# Side-chain changes in a nanobody against a bacterial plasmid stabilization protein

The site on this bacterial plasmid stabilization protein posed a mixed chemical problem. Its helices and neighbouring strand placed nonpolar side chains among charged residues and backbone groups, which are costly to remove from water. Every structure and binding outcome described here was computed, and none was measured.

Target sequence: MAKYRVAFSDRAKKEMLSLSEETFNRIAEGCKRLEENPIPDGKHIKKLKGYESLFRLRVGDYRIVFHWKGSEVNIATILTRQDFGKKY

Starting nanobody (VHH): QVQLVESGGGLVQAGGSLRLSCAASGLTVSDNILGWFRQAPGKEREFVAAIYPSGSTYYADSVKGRFTISRDNSKNTQYLQMNSLKPEDTAVYYCAALRVSYRRGLSLSLYWGQGTQVTVSS

Computed backbone of the complex, before any changes:
Amino acid sequence: MAKYRVAFSDRAKKEMLSLSEETFNRIAEGCKRLEENPIPDGKHIKKLKGYESLFRLRVGDYRIVFHWKGSEVNIATILTRQDFGKKY
Amino acid sequence: QVQLVESGGGLVQAGGSLRLSCAASGLTVSDNILGWFRQAPGKEREFVAAIYPSGSTYYADSVKGRFTISRDNSKNTQYLQMNSLKPEDTAVYYCAALRVSYRRGLSLSLYWGQGTQVTVSS
């Protein structure tokens, strides 16, 4: 059994559908690893300042924004590094 | 084995209508995220529309109000109704599905059809 339940928002599922297969697979693998460990390490996973329970996972040129509360990890949106920088 | 097969493309005059079909096998259309993308010559693939298992639908701004995505569970088929067609809608249209599974941890699988040509003349 995974330690954490990872789910995708409707927005994130749409964004996943629009990705190349290679990028899709890399991001899906990164999100799967959150099932075992969503803890910030200052490198791949960071807590976002100014937000309650909001984090980002780095996968190549993408940033996966997720909410983490208890045993629930909810993938909110998938952004390029550039779009992430504009919003966060 | 998952297979998505598009049909219904063709040549149509501006202002006309077409209905694209995407027949699925190896997955159930009501259980998966389904979508349409299009690619014009020399351009990047772009998102057109999606329908979720919940029935929620999403559209690119360029097609809102003109295109409608739907599905027929009894035929295991999704559709794209395209009205008020414009020359800029000319492209190869691709059916897509996103399979998401949680049975043995998170599992996401993405499938594409082979495409169907839509040509809108002035």

Numbering ran sequentially along each chain. All changes were in the binder, in its complementarity-determining regions (CDRs), and each variant was compared with the current lead, initially the starting design.

## Glutamine in place of Gly35 and Leu98, tryptophan in place of Tyr58

This variant was predicted to diminish binding. Leu98 in CDR3 had rested against target Lys13 and Phe24, Tyr58 in CDR2 against target Lys14, and Gly35 in CDR1 had grazed target Leu17. No reliable complex emerged, so a penalty for polar glutamine beside nonpolar surface remained conjecture.

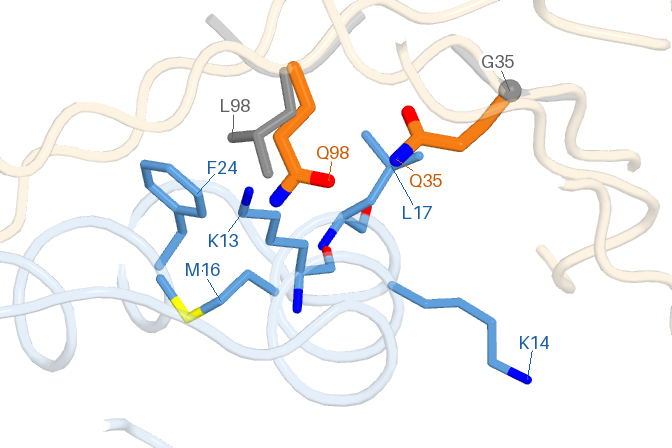
Gln98 and Gln35 overlaid on the earlier pose near target Leu17 and Phe24, with old side chains gray, new ones orange and target residues blue. These views use one predicted model apiece and draw its polar contacts as dashes; the text follows the consensus of the predictions, so the two can differ.

## Arginine in place of Leu106, isoleucine in place of Ser109

Predicted binding diminished with these CDR3 changes. Leu106 had contacted target Val6, Phe8, Cys31 and Glu35, whereas Ser109 only brushed target Phe24. The variant could not be placed confidently, but a charge plausibly suited the largely nonpolar surroundings of position 106 poorly.

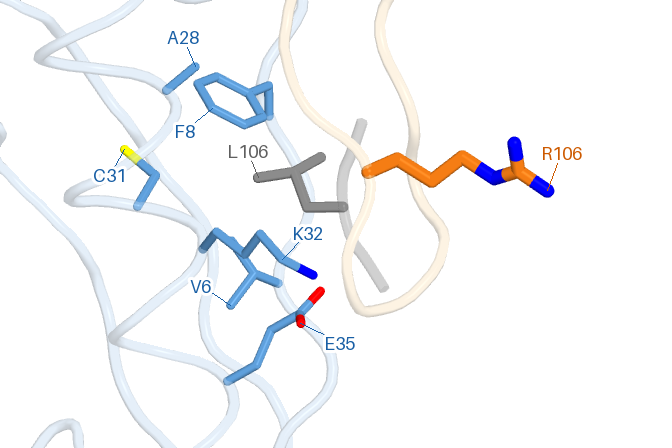
Arg106 overlaid on the earlier pose among target Val6, Phe8, Cys31 and Glu35.

## Valine in place of Tyr52, tyrosine in place of Leu110

Predicted binding was essentially unchanged, and the starting design was kept. In CDR2, Val52 still touched target Asp10 but lost tyrosine's hydrogen bonds to the Asp10 and Lys14 backbone. Possibly in compensation, Tyr110 in CDR3 hydrogen-bonded to the backbone of target Leu17 and Leu19, and binder Ser54 to target Asp10.

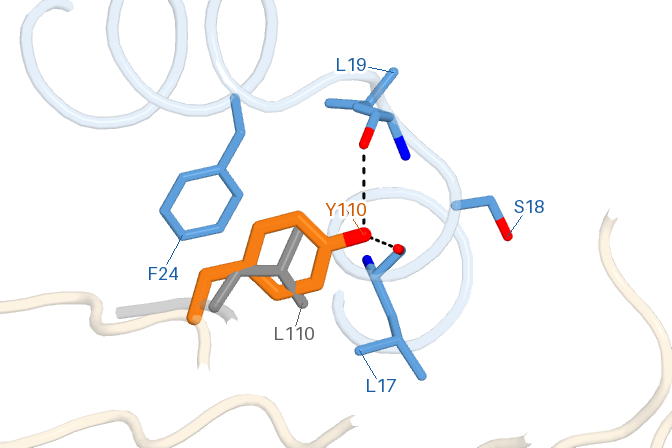
Tyrosine in place of Leu110, beside target Leu17, Leu19 and Phe24.

## Aspartate in place of Leu106, tryptophan in place of Ser109

The pair was predicted to diminish binding and gave no dependable pose. Aspartate brought a charge to where leucine had covered target Val6 and Phe8, and tryptophan added bulk near target Phe24. Either could have been responsible.

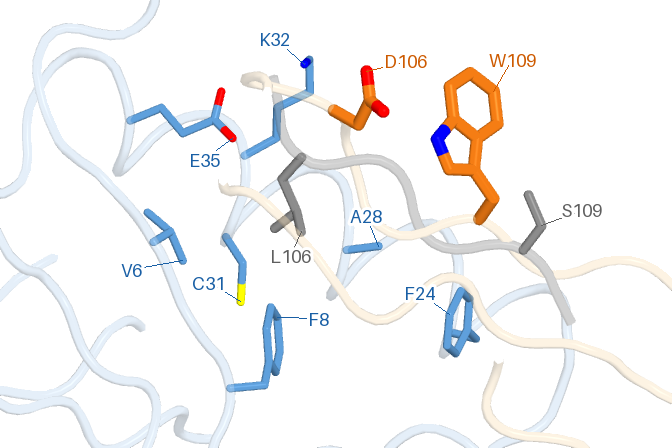
Asp106 and Trp109 with target Val6, Phe8, Phe24 and Glu35.

## Tryptophan in place of Gly35, lysine in place of Leu98, phenylalanine in place of Leu108

Binding was again expected to diminish. Both leucines had contacted target Phe24, with Leu108 in CDR3 also meeting target Phe8 and Ala28. Extra bulk and charge may have disrupted this cluster, although the modelled complex was too uncertain to show it.

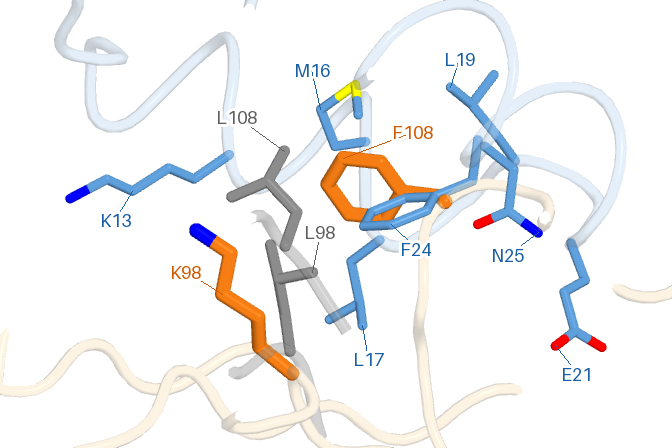
Phe108 and Lys98 overlaid on the earlier pose near target Lys13, Leu17 and Phe24.

## Lysine in place of Tyr52, valine in place of Leu106, arginine in place of Leu110

Together these changes were predicted to boost binding greatly, and the variant became the current lead. Arg110 preserved leucine's packing against target Leu17 and Phe24, adding hydrogen bonds to the Leu17 and Leu19 backbone and a salt bridge to Glu21. Its nonpolar stem and charged tip probably suited this helix end, though its effect was not isolated.

Val106 lost target Cys31 but gained packing and a backbone hydrogen bond with Lys32. Lys52 gave up tyrosine's hydrogen bonds and scarcely reached target Asp10, while binder Leu108 exchanged target Ala28 for Met16.

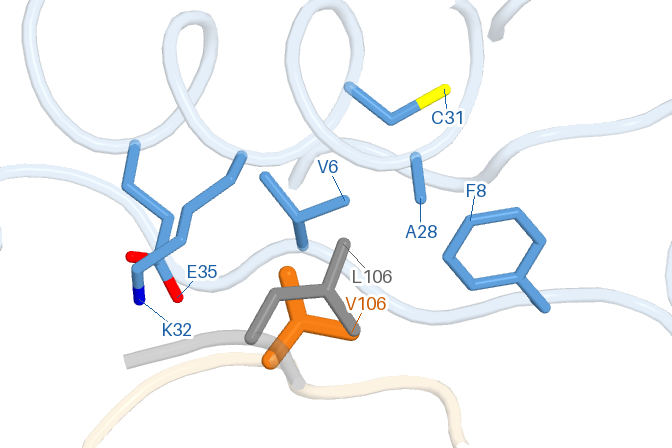
Valine in place of Leu106, among target Val6, Phe8, Lys32 and Glu35.

## Arginine in place of Ile33, tryptophan in place of Tyr58, leucine in place of Gly105

Computed binding diminished sharply. Ile33 in CDR1 had lain against target Lys13 and Lys14, Tyr58 against that same Lys14, and Gly105 in CDR3 had skimmed target Lys32 and Glu35. Arginine may have been repelled by the lysines, but no trustworthy pose was available to check this.

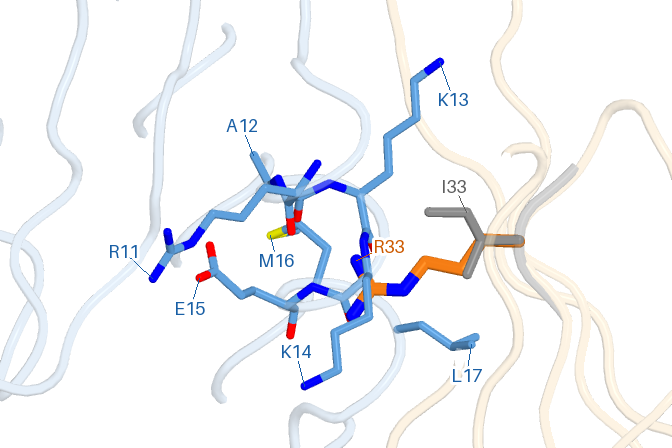
Arg33 overlaid on the earlier pose near target Lys13 and Lys14.

## Tyrosine in place of Lys52, glutamate in place of Tyr58, serine in place of Ala97

A predicted boost in binding made this variant the current lead. Glu58 kept contact with target Lys14 and added a salt bridge to it, while the restored Tyr52 settled against target Asp10. Ser97 in CDR3, like alanine, hardly met target Leu17, so the CDR2 changes seemed the likelier contributors.

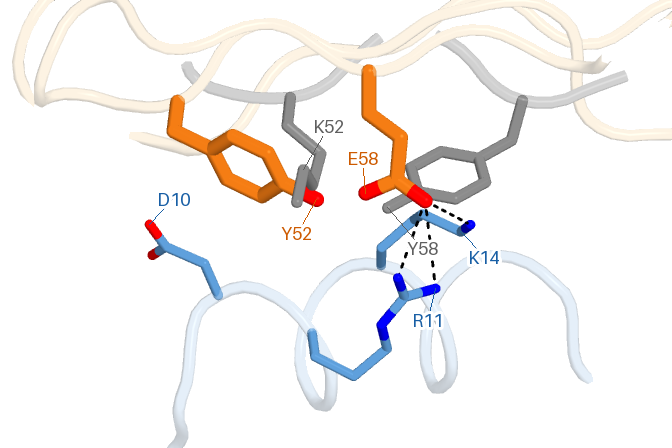
Tyr52 and Glu58 with target Asp10, Arg11 and Lys14.

## Histidine in place of Tyr52, leucine in place of Ser97, threonine in place of Val106

This combination was predicted to diminish binding. His52 and Leu97 reproduced their predecessors' contacts. Thr106 traded packing against target Lys32 and Glu35 for contact with Phe8 and a hydrogen bond to the Val6 backbone. Binder Glu58 also lost its salt bridge, and these losses perhaps outweighed the gains.

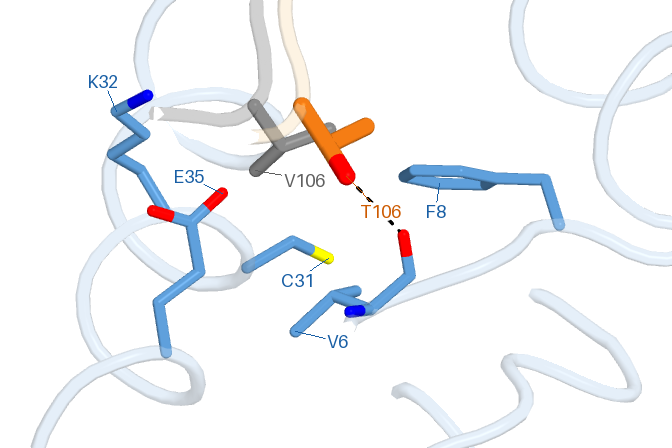
Threonine in place of Val106, near target Val6, Phe8 and Lys32.

## Phenylalanine in place of Gly105, isoleucine in place of Val106

Enlarging these neighbours diminished predicted binding. Phe105 reached target Ala2 and Glu35, and Ile106 added target Val6 and Phe8 to valine's contacts. However, binder Leu108 parted from target Met16 and Phe24, suggesting that the local gains came at the expense of packing further along the loop.

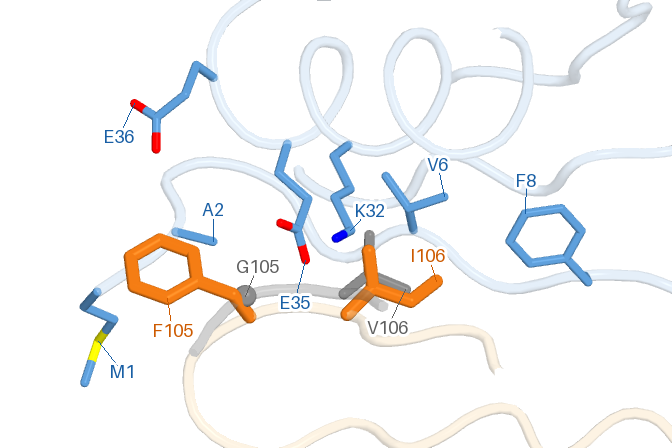
Ile106 and Phe105 with target Ala2, Val6, Phe8 and Glu35.

## Histidine in place of Tyr52, tyrosine in place of Leu98, serine in place of Arg104

Binding was predicted to diminish greatly. Tyr98 lost leucine's contact with target Lys13 but hydrogen-bonded to the Met16 and Leu17 backbone. Ser104 in CDR3 lacked the earlier backbone hydrogen bond to target Lys32, and His52 picked up target Lys14 as binder Ile33 released it. These mixed shifts did not explain so large a decline.

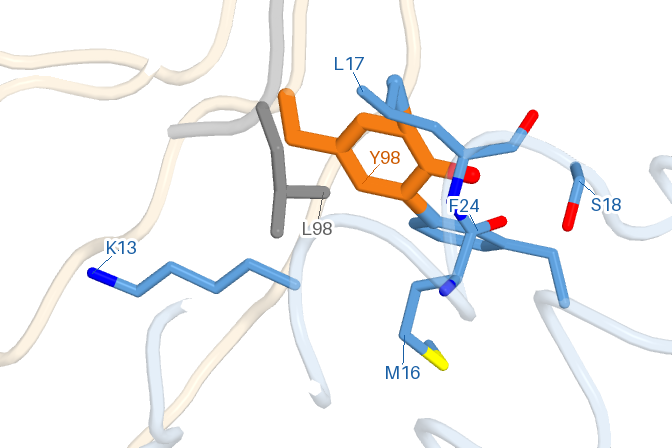
Tyrosine in place of Leu98, beside target Met16, Leu17 and Phe24.

## Tyrosine in place of Glu58, threonine in place of Ser107, leucine in place of Arg110

Modelled binding diminished. Tyr58 had no stable partner, and Leu110 retained only the packing against target Leu17 and Phe24. The salt bridges to target Lys14 and Glu21 were therefore gone, and new hydrogen bonds from binder Arg45 and Tyr52 apparently did not compensate. Position 107 in CDR3 made no lasting contact with either side chain.

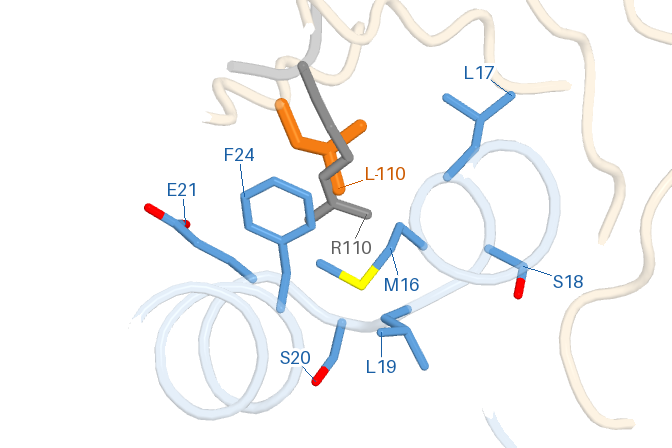
Leucine in place of Arg110, near target Leu17, Glu21 and Phe24.

## Lysine in place of Tyr102, asparagine in place of Val106 and Arg110

These CDR3 changes were predicted to diminish binding severely. Tyr102 had lain against target Arg5 and hydrogen-bonded to the Val6 backbone, whereas lysine held neither. Asn106 shifted from target Lys32 and Glu35 to Val6, and Asn110 kept only target Phe24. Several anchors probably weakened at once.

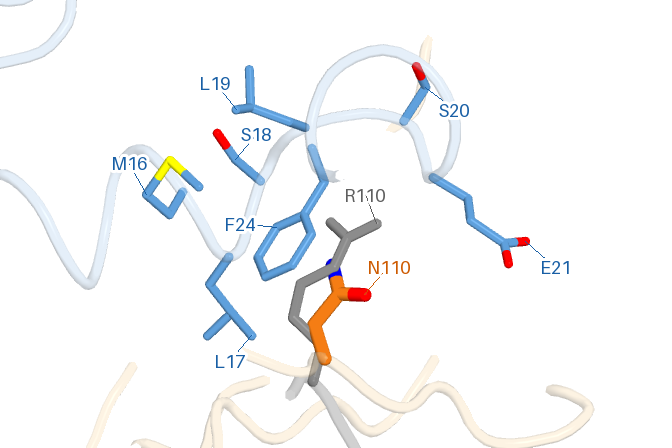
Asparagine in place of Arg110, with target Leu17, Glu21 and Phe24.

## Lysine in place of Arg104, glycine in place of Arg110

Replacing both arginines was expected to diminish binding. Lys104 lost the backbone hydrogen bond to target Lys32, and Gly110 left just a faint contact with target Phe24. Binder Trp112 engaged target Leu17, Glu21 and Phe24 instead, perhaps a partial substitute, but it could offer no salt bridge.

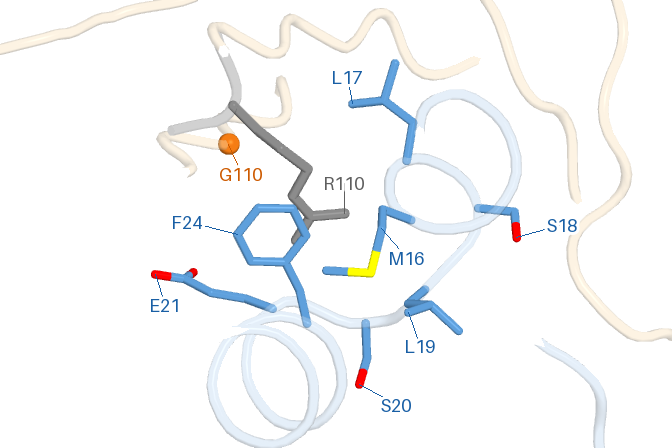
Glycine in place of Arg110, near target Leu17, Glu21 and Phe24.

## Arginine in place of Ser97, proline in place of Tyr102

Predicted binding diminished steeply. Arg97 remained marginal to target Leu17, while Pro102 lost tyrosine's hold on target Arg5 and Val6. Proline restricts the backbone and donates no hydrogen bond, so it may have disfavoured contact with this strand, although a cost from arginine could not be excluded.

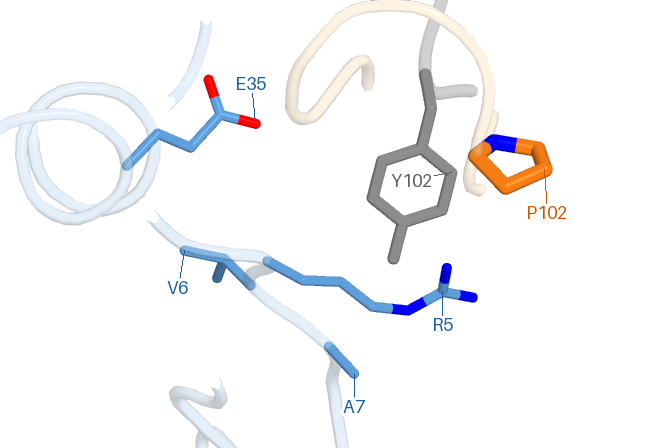
Proline in place of Tyr102, beside target Arg5, Val6 and Ala7.

## Leucine in place of Glu58, arginine in place of Ser97, methionine in place of Tyr102

This variant, too, was predicted to diminish binding greatly. Leu58 touched target Lys14 without a salt bridge, and Met102 touched target Arg5 and Ala7 without the hydrogen bond to Val6. Packing alone may have been insufficient, but Arg97, still only grazing target Leu17, was a possible cause shared with the preceding variant.

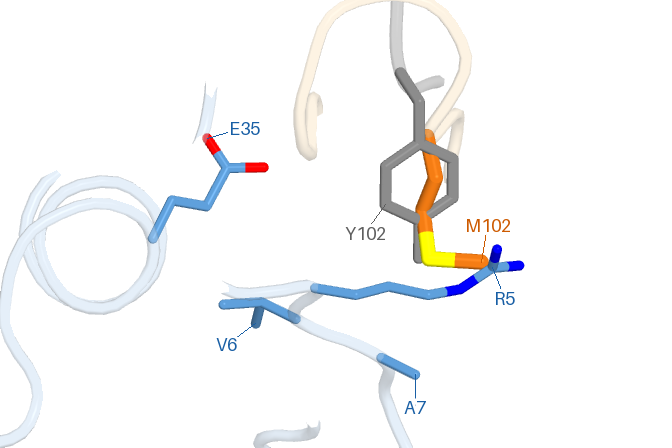
Methionine in place of Tyr102, with target Arg5, Val6 and Ala7.

## Glycine in place of Ala96, leucine in place of Tyr102, alanine in place of Leu108

Smaller CDR3 side chains diminished computed binding. Ala108 surrendered most of leucine's contact with target Phe8, Met16 and Phe24, and Leu102 scarcely reached target Arg5 and Val6. Position 96 stayed peripheral to target Leu17. Poorer coverage of the nonpolar patch and strand was a likely cause.

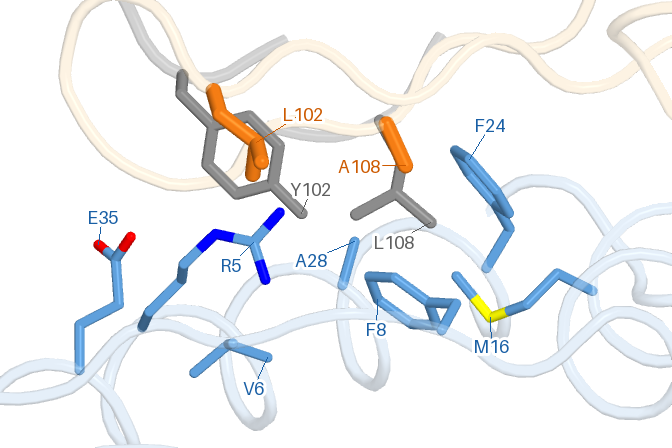
Ala108 and Leu102 with target Arg5, Val6, Phe8, Met16 and Phe24.

## Threonine in place of Asp31, leucine in place of Val106

These changes were predicted to boost binding and were carried forward. In the current lead, Val106 had packed only against target Lys32 and Glu35. Leucine also reached target Val6, Phe8 and Cys31 and added a backbone hydrogen bond to Lys32, while binder Leu108 moved from target Met16 to Ala28. Fuller packing was the likelier explanation, since binder position 31 in CDR1 made no persistent contact before or after.

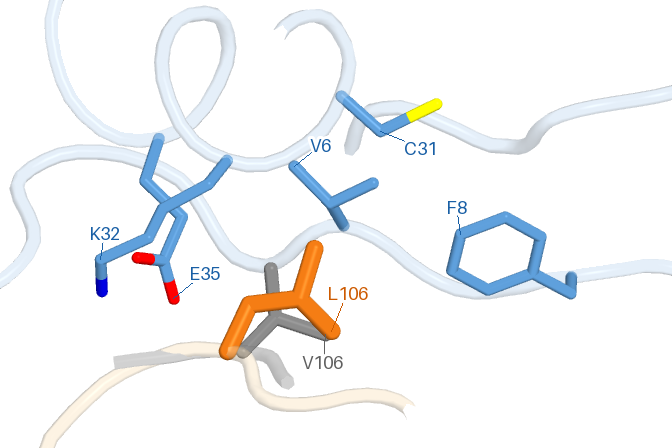
Leucine in place of Val106, among target Val6, Phe8, Cys31, Lys32 and Glu35.

## The final design and the target's preferences

This last variant was the best overall: QVQLVESGGGLVQAGGSLRLSCAASGLTVSTNILGWFRQAPGKEREFVAAIYPSGSTEYADSVKGRFTISRDNSKNTQYLQMNSLKPEDTAVYYCASLRVSYRRGLSLSRYWGQGTQVTVSS

It differed from the start by Thr31, Glu58, Ser97 and Arg110. Its interface was modelled with confidence, and its predicted binding was far better than that of the starting design.

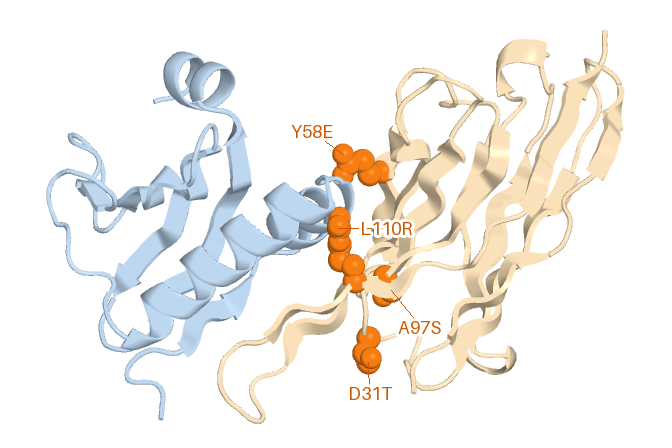
The final complex, with the target pale blue, the binder pale orange and side chains differing from the start as orange spheres.

The predictions favoured a nonpolar centre, with binder Leu98, Leu106 and Leu108 covering target Val6, Phe8, Leu17 and Phe24. Binder Ile33, Val100 and the framework residues Phe37 and Phe47 extended this packing, and Tyr52 rested on target Asp10.

Around that centre, they favoured side chains that both packed and made a polar bond: glutamate at 58 for target Lys14, tyrosine at 102 for the target strand at Arg5 and Val6, and arginine at 110 for target Glu21 and the nearby backbone.

Because changes always came in groups, the warnings about individual positions remained inferences. The predictions disfavoured variants with charged or polar residues at binder positions 98 or 106, arginine at 33 or 97, bulk replacing Gly35 or Gly105, or any tested replacement of Tyr102 or Leu108. Once Glu58 and Arg110 were present, every variant that gave up either salt bridge was predicted to diminish binding.